# Fitting a helical minibinder to a DUF2299 protein

A lysine stands out on one strand of this DUF2299 domain-containing protein, offering a binder both a charged tip and a long hydrocarbon stem. Nonpolar strand residues lie nearby, and a helix bearing a tyrosine and a mix of charges borders the site. The binder is a 68-residue miniprotein. All structures and binding changes here are computed predictions, not measurements.

Target sequence: MNASRMRDNVERWLIHEGLKFEDIKNPENTFQILVKHAGPAGVPVEIFEPKAQQGVLVIGSKVNMKNNQIARYLGFSEDEKAKFEKKVADYCYTIQAINKNTTEDGKRKIGVYVVLDKEGNINQQELFDAMDRVSEMHEKTARFLMKTF

Starting binder: MSEKLKMARYEGLIYLQSGDDPISLYYRVAERFGISAEELEKFLEENKGKLSKKELLEEFIKWLEEKQ

Computed backbone of the complex, before any changes:
Amino acid sequence: MNASRMRDNVERWLIHEGLKFEDIKNPENTFQILVKHAGPAGVPVEIFEPKAQQGVLVIGSKVNMKNNQIARYLGFSEDEKAKFEKKVADYCYTIQAINKNTTEDGKRKIGVYVVLDKEGNINQQELFDAMDRVSEMHEKTARFLMKTF
Amino acid sequence: MSEKLKMARYEGLIYLQSGDDPISLYYRVAERFGISAEELEKFLEENKGKLSKKELLEEFIKWLEEKQ
Repeated sequence: MNASRMRDNVERWLIHEGLKFEDIKNPENTFQILVKHAGPAGVPVEIFEPKAQQGVLVIGSKVNMKNNQIARYLGFSEDEKAKFEKKVADYCYTIQAINKNTTEDGKRKIGVYVVLDKEGNINQQELFDAMDRVSEMHEKTARFLMKTF
Repeated sequence: MSEKLKMARYEGLIYLQSGDDPISLYYRVAERFGISAEELEKFLEENKGKLSKKELLEEFIKWLEEKQ
């Protein structure tokens, strides 16, 4: 069981910045790390390298929909759900965030992501700049959901 | 490759990694590039049954690049 060079670098940089993190098992990634309180807003940030695209680092955050928003979403027709998903995806595009939404244990989560594609030549500043961007995207998306849904 | 194309490719990658079919993504991305649903559907019909999901994504990005 060998940690990737990129995983070892990310771990070292997180420790250097005094951030706490945990490993998350995901067979599709060479590694996946969760930082529970990252960036200016203290939001959860995930960091992973896809097995299918080694040398690429993905940084993201999942915005939890509130219980009343989930209840409304679950009451939508399939057409209404598709329209909602398009509105969210279009908003994320305007803020230059990659959007992927998931349902985890009955909770709908709006994922926002950035990608660092430097063939494994990613430095500490680039990682933390990306984490700050994702934290900002998380907060913008949460505000968008409150205003729109 | 333009920033717009890079974003589309990475969106597709994240969909494929989660095991989701990126079909709705293709419609949204085509709209961003000013490509009609009819034109996209023709592309999909010509390729979908012949390519893996990953190969289809790569062909889609190549097709978008050719239209710029």

That lysine is target K100, which initially meets binder I14, Y15, S18 and D20. The binder's first helix lies mainly along the target's strands, while its second faces target K86, A89, D90 and Y93. Each variant is made from, and compared with, the working design, meaning the best binder up to that point.

## The target's helix and neighboring strands

Consider E31Y with R32V, a pair predicted to worsen binding greatly. In the starting binder, E31 forms a salt bridge with target K86 and R32 rests against target Y93. Tyrosine cannot supply that charge and valine has much less reach, but the variant cannot be placed reliably on the target, so either explanation is tentative.

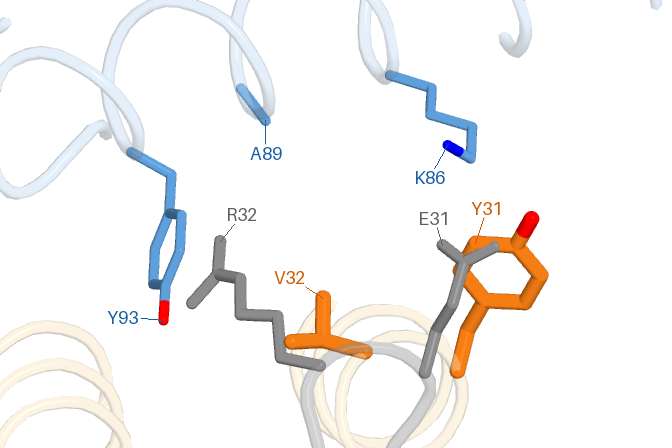
E31Y and R32V near target K86, A89 and Y93, with old side chains in gray, new ones in orange and target residues in blue. Each close-up shows one of several predicted models, with close polar atoms joined by dashes; the text counts only contacts that most of the models share.

For predicted binding, E11D is essentially inconsequential. The shorter acid still touches target I98, and although binder Y10 loses its hydrogen bond to target D117, there is little apparent cost. The starting binder remains the working design.

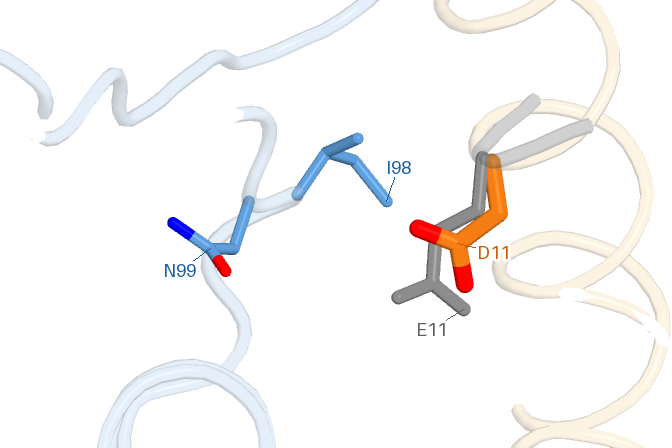
E11D beside target I98 and N99.

Y10W with I14L strengthens modelled binding. Tryptophan gives up the tyrosine's hydrogen bond to target D117, keeps V115 and reaches Q53 and V56. Leucine stays against target K100 and Y113 while exchanging I98 for F48. Broader nonpolar coverage plausibly outweighs the lost bond, though neither substitution can take sole credit. Both are carried forward.

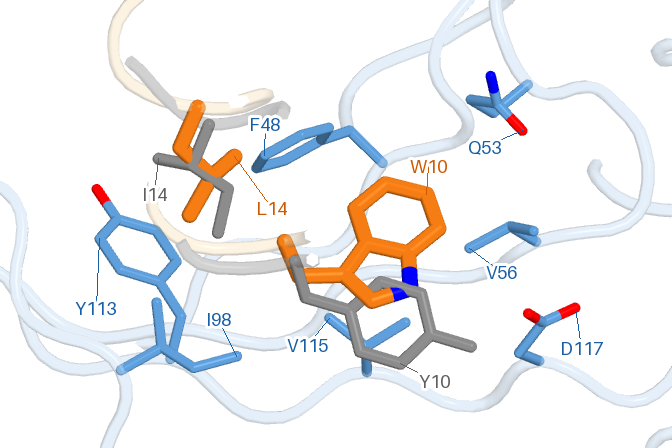
Y10W and I14L among target F48, Q53, V56, I98, Y113, V115 and D117.

Consider D20N with R32K, which is expected to make binding much worse. Binder D20 pairs with target K100, whereas the neutral asparagine finds no lasting partner. Lysine at binder position 32 leaves target Y93 for a salt bridge with D90, and binder L13 slips off target Q53. The new charge pair apparently cannot make up for these losses.

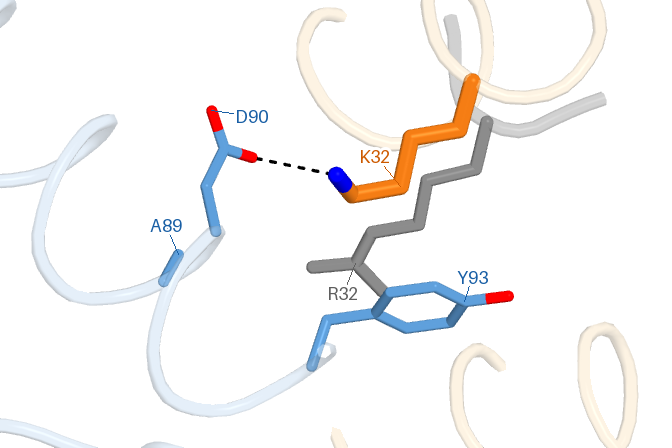
R32K beside target A89, D90 and Y93.

## The nonpolar patch and its rim

For binding to the target, M7F is predicted to be beneficial. Methionine touches target Y93 and Q96, and phenylalanine keeps both while extending to A97 and I98. The rigid ring probably fills this junction of helix, loop and strand more completely. Binder L14 also regains target I98, although binder D20 loses its packing against K100. F7 joins the working design.

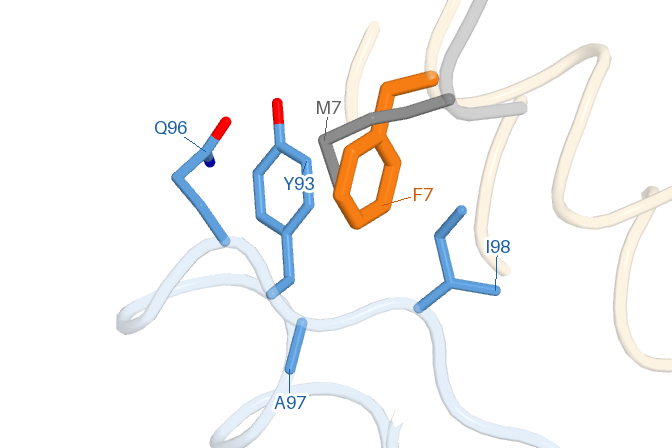
M7F against target Y93, Q96, A97 and I98.

Q17D with R28I strengthens computed binding. Binder position 17 leaves target E28 and N29 and hydrogen bonds to target Q53 instead, while binder L14 loses target F48. Isoleucine at binder position 28 meets target K86 and A89 just as arginine did, but without putting a positive charge near the lysine. Either the new bond or reduced repulsion could account for the gain, and both substitutions are kept.

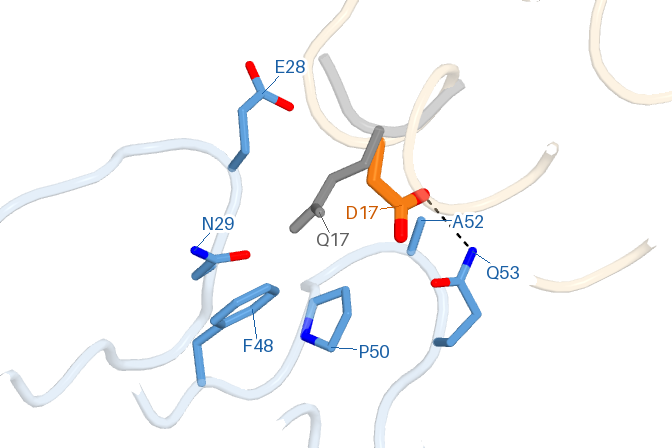
Q17D near target E28, N29, F48, P50, A52 and Q53.

## Around target Y93 and Q53

Consider E11Q with R32W, which leaves predicted binding about where it was. Binder E11 only grazes target I98 and N99, whereas glutamine hydrogen bonds to the N99 backbone. Tryptophan keeps target Y93, adds A89 and hydrogen bonds to D90. The extra contacts bring no clear benefit, and neither substitution is adopted.

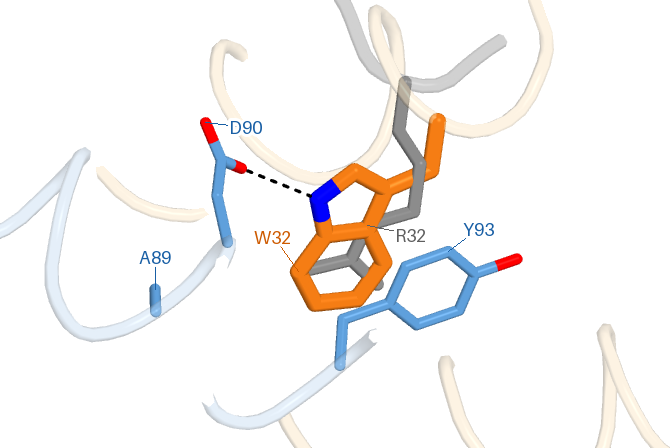
R32W beside target A89, D90 and Y93.

For modelled binding, L13M with R32W is very harmful. In the working design, L13 just brushes target Q53 and R32 lies against target Y93. The variant has no dependable bound arrangement, so contacts cannot explain the drop. Since tryptophan is tolerated alongside E11Q, its effect may depend on the substitution that accompanies it.

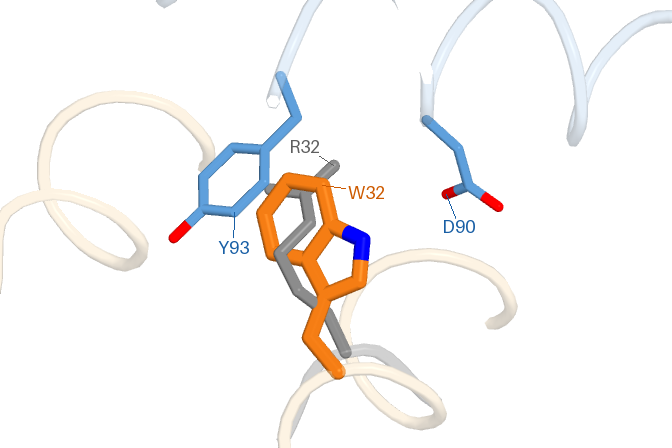
R32W near target D90 and Y93, with the variant overlaid on the working design's pose.

K4Q with E31T leaves expected binding roughly unchanged. Glutamine turns a glancing contact with target Y93 into packing and a hydrogen bond. Threonine still touches target K86, but gives up both the salt bridge to it and the like-charge approach to target D90. These gains and losses may cancel, and the working design stays as it is.

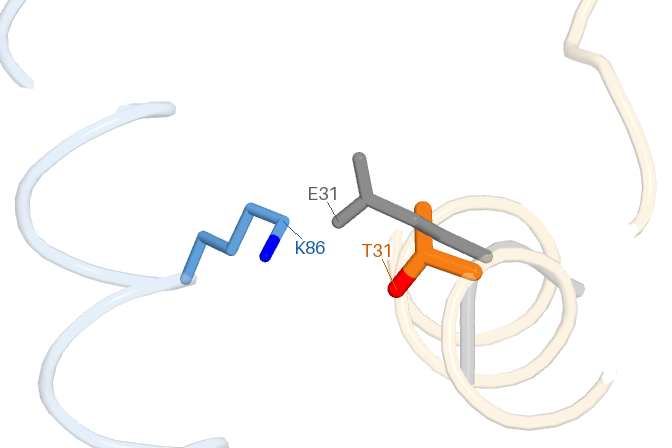
E31T beside target K86.

Consider F7W, which sharply worsens predicted binding. Tryptophan touches the same target residues as phenylalanine: Y93, Q96, A97 and I98. Farther along the helix, binder L13 and L14 gain contacts, but binder D17 loses its hydrogen bond to target Q53. A reasonable inference is that the larger ring fits only by shifting the helix, so bigger is not automatically better at this position.

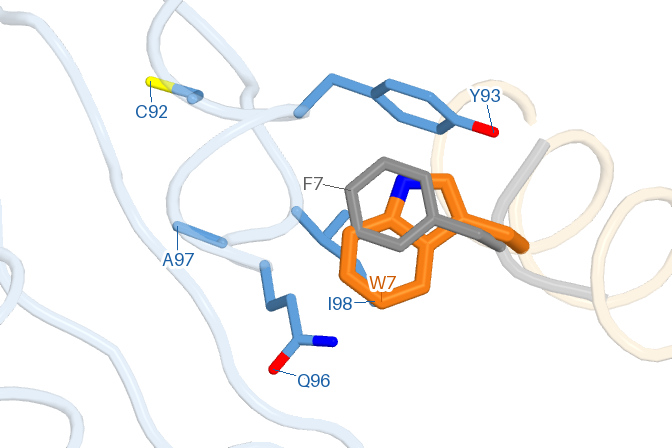
F7W among target C92, Y93, Q96, A97 and I98.

For computed binding, D17Y with R32F is severely harmful. The pair removes the aspartate that bonds to target Q53 and the arginine that lies on target Y93, and no trustworthy complex emerges. Bulky rings may suit these partly polar edges poorly, but their separate effects are unknown.

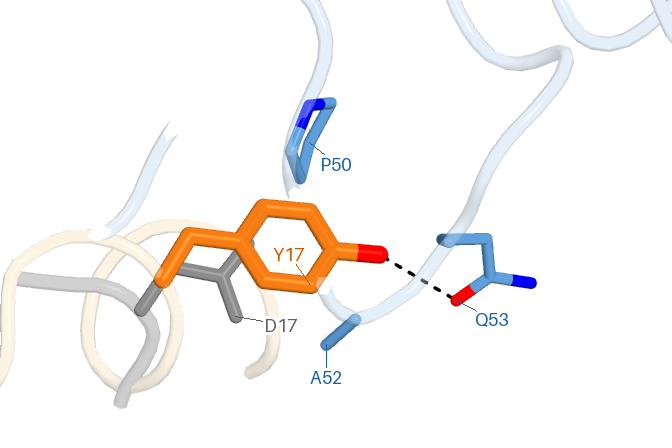
D17Y near target P50, A52 and Q53.

R32W alone weakens modelled binding. As before, the ring retains target Y93 and adds A89 and a hydrogen bond to D90. Binder K4 also settles against target Y93, and binder E11 bonds to the target's N99 backbone. These contacts do not explain the loss, but this direct comparison favors arginine and suggests that E11Q offsets a cost in the earlier pair.

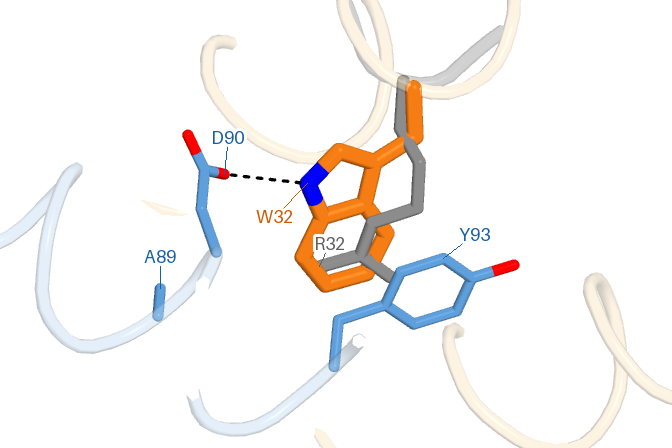
R32W against target A89, D90 and Y93.

## The strand face at target V56 and V115

Consider W10H with Y15D, a combination expected to worsen binding greatly. Binder W10 spans target Q53, V56, V115 and D117, while binder Y15 lies along target K100 and hydrogen bonds to the N101 backbone. The variant's placement is too uncertain to read new contacts. Shrinking both aromatic side chains probably sacrifices packing that an extra acid near K100 cannot replace.

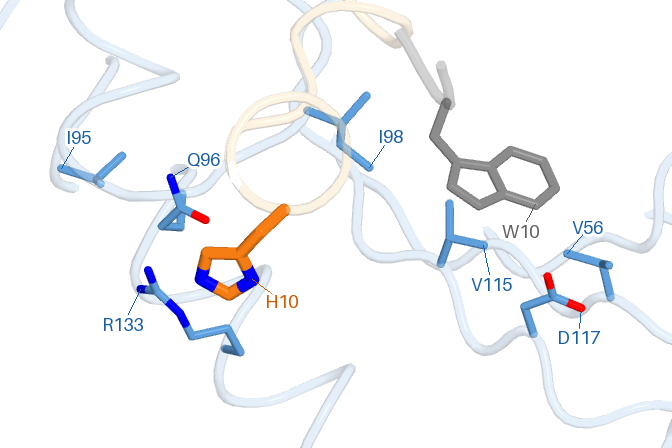
W10H overlaid on the working design's pose, near target V56, Q96, I98, V115 and D117.

For predicted binding, F7M with W10Y is harmful. Both positions return to their starting residues. Methionine loses target A97 and I98, while tyrosine picks up I98 and the D117 hydrogen bond but leaves Q53 and V56. Binder D17 also loses its bond to target Q53. Renewed packing by binder L14 and D20 seems insufficient to compensate, and the result agrees with the earlier gain from M7F.

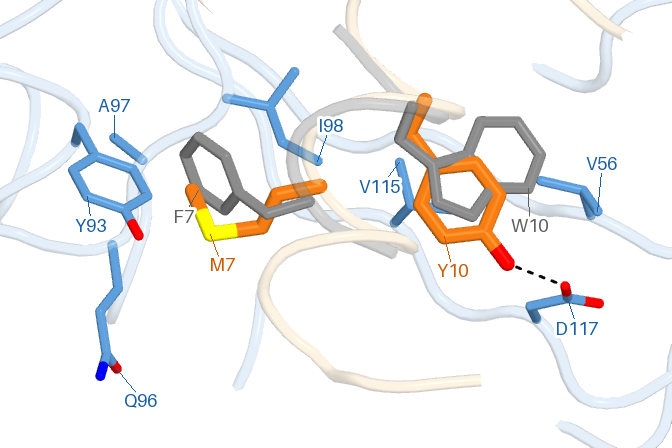
F7M and W10Y among target V56, Y93, Q96, A97, I98, V115 and D117.

W10R greatly weakens computed binding. Arginine could in principle pair with target D117, but the variant yields no reliable bound position. The likely problem is that a flexible, charged side chain replaces the broad ring covering target V56 and V115.

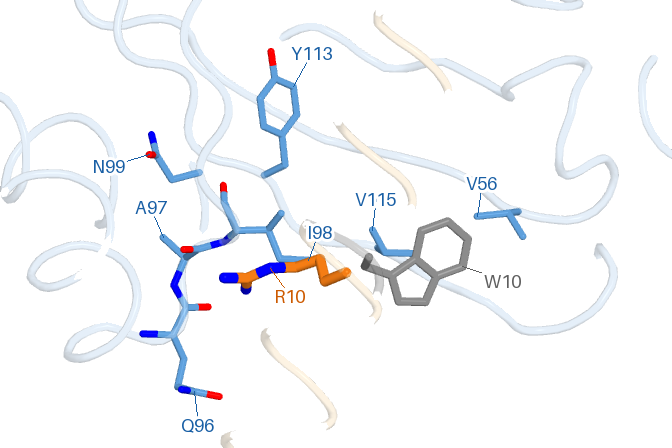
W10R overlaid on the working design's pose, near target V56, I98, Y113 and V115.

Consider W10F, which worsens modelled binding, though less than arginine does. Phenylalanine holds on to target V56, V115 and D117 but misses Q53. Binder L14 loses target V58, even as it and binder L13 and D20 gain packing elsewhere. Aromatic character appears to do part of the job here, with tryptophan's longer reach adding more.

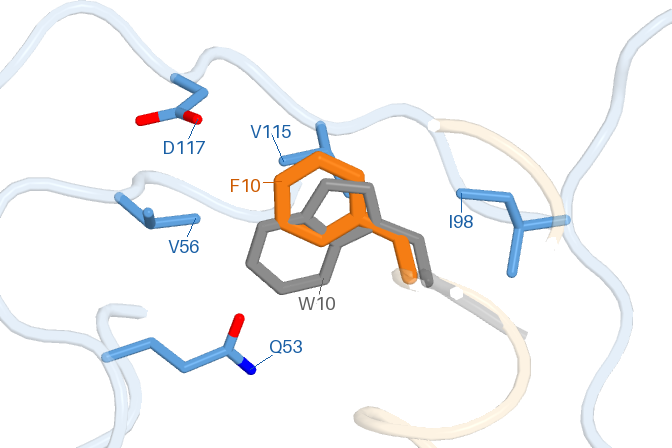
W10F among target Q53, V56, I98, V115 and D117.

## Charges along the target's helix

For expected binding, E31A is of little consequence. Alanine scarcely reaches target K86, so the salt bridge disappears, but so does the close approach of two acids, binder E31 and target D90. As with the threonine variant, attraction and repulsion may roughly balance. E31 stays in the working design.

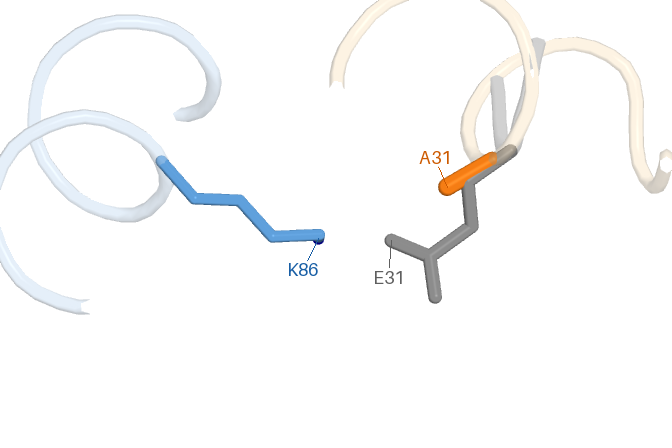
E31A beside target K86.

K4E weakens predicted binding. Both lysine and glutamate only skim target Y93, so the local contacts offer no explanation. Binder D17 does lose its hydrogen bond to target Q53, which suggests that the charge reversal may alter how the whole helix sits.

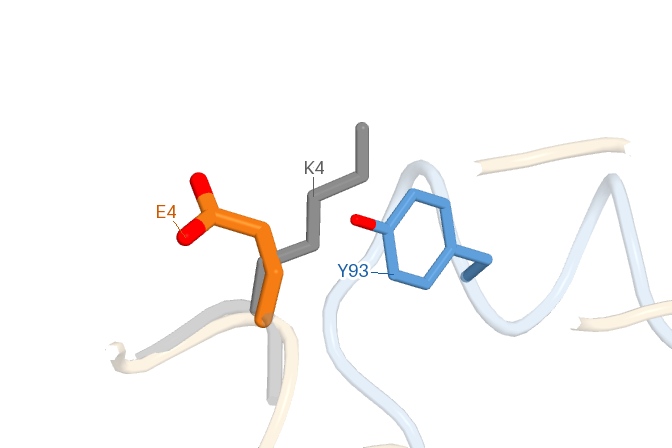
K4E beside target Y93.

## The interface as a whole

The best design overall carries M7F, Y10W, I14L, Q17D and R28I. It is predicted to bind far better than the starting binder, and its interface is modelled with confidence.

Final binder: MSEKLKFARWEGLLYLDSGDDPISLYYIVAERFGISAEELEKFLEENKGKLSKKELLEEFIKWLEEKQ

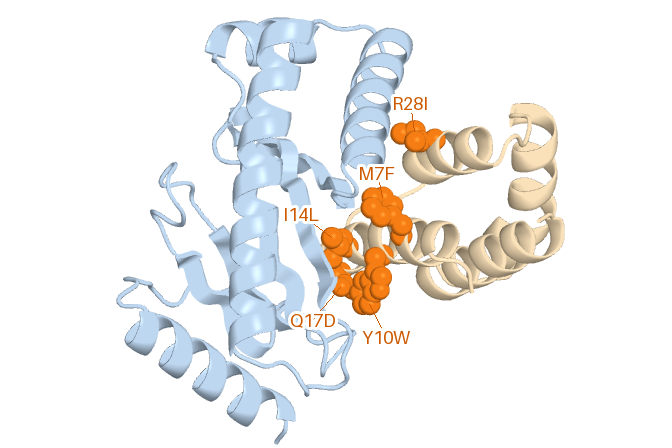
The final complex, with the target in pale blue, the binder in pale orange and side chains that differ from the start as orange spheres.

The predictions favor a first helix with carefully sized nonpolar side chains. Phenylalanine at binder position 7 covers target Y93, Q96, A97 and I98, and does better than methionine or tryptophan. Position 10 prefers tryptophan over target V56 and V115, with phenylalanine weaker and arginine much weaker. Leucine at 14 completes the patch against target V58, I98 and Y113, though its own contribution is not isolated.

Around that core, the favored design surrounds target K100 with binder Y15 for packing, S18 for a hydrogen bond and D20 for a salt bridge. It also pairs binder D17 with target Q53, sets nonpolar I28 against target K86 and A89, and keeps R32 on target Y93. Support for positions 15, 17, 20 and 28 comes from paired substitutions, and S18 is never varied, so those choices are less certain.

Binder position 31 looks tolerant of small side chains, and position 11 of conservative changes. The predictions argue against overfilling position 7, shrinking or charging position 10, putting glutamate at position 4, or replacing R32 simply to add contacts.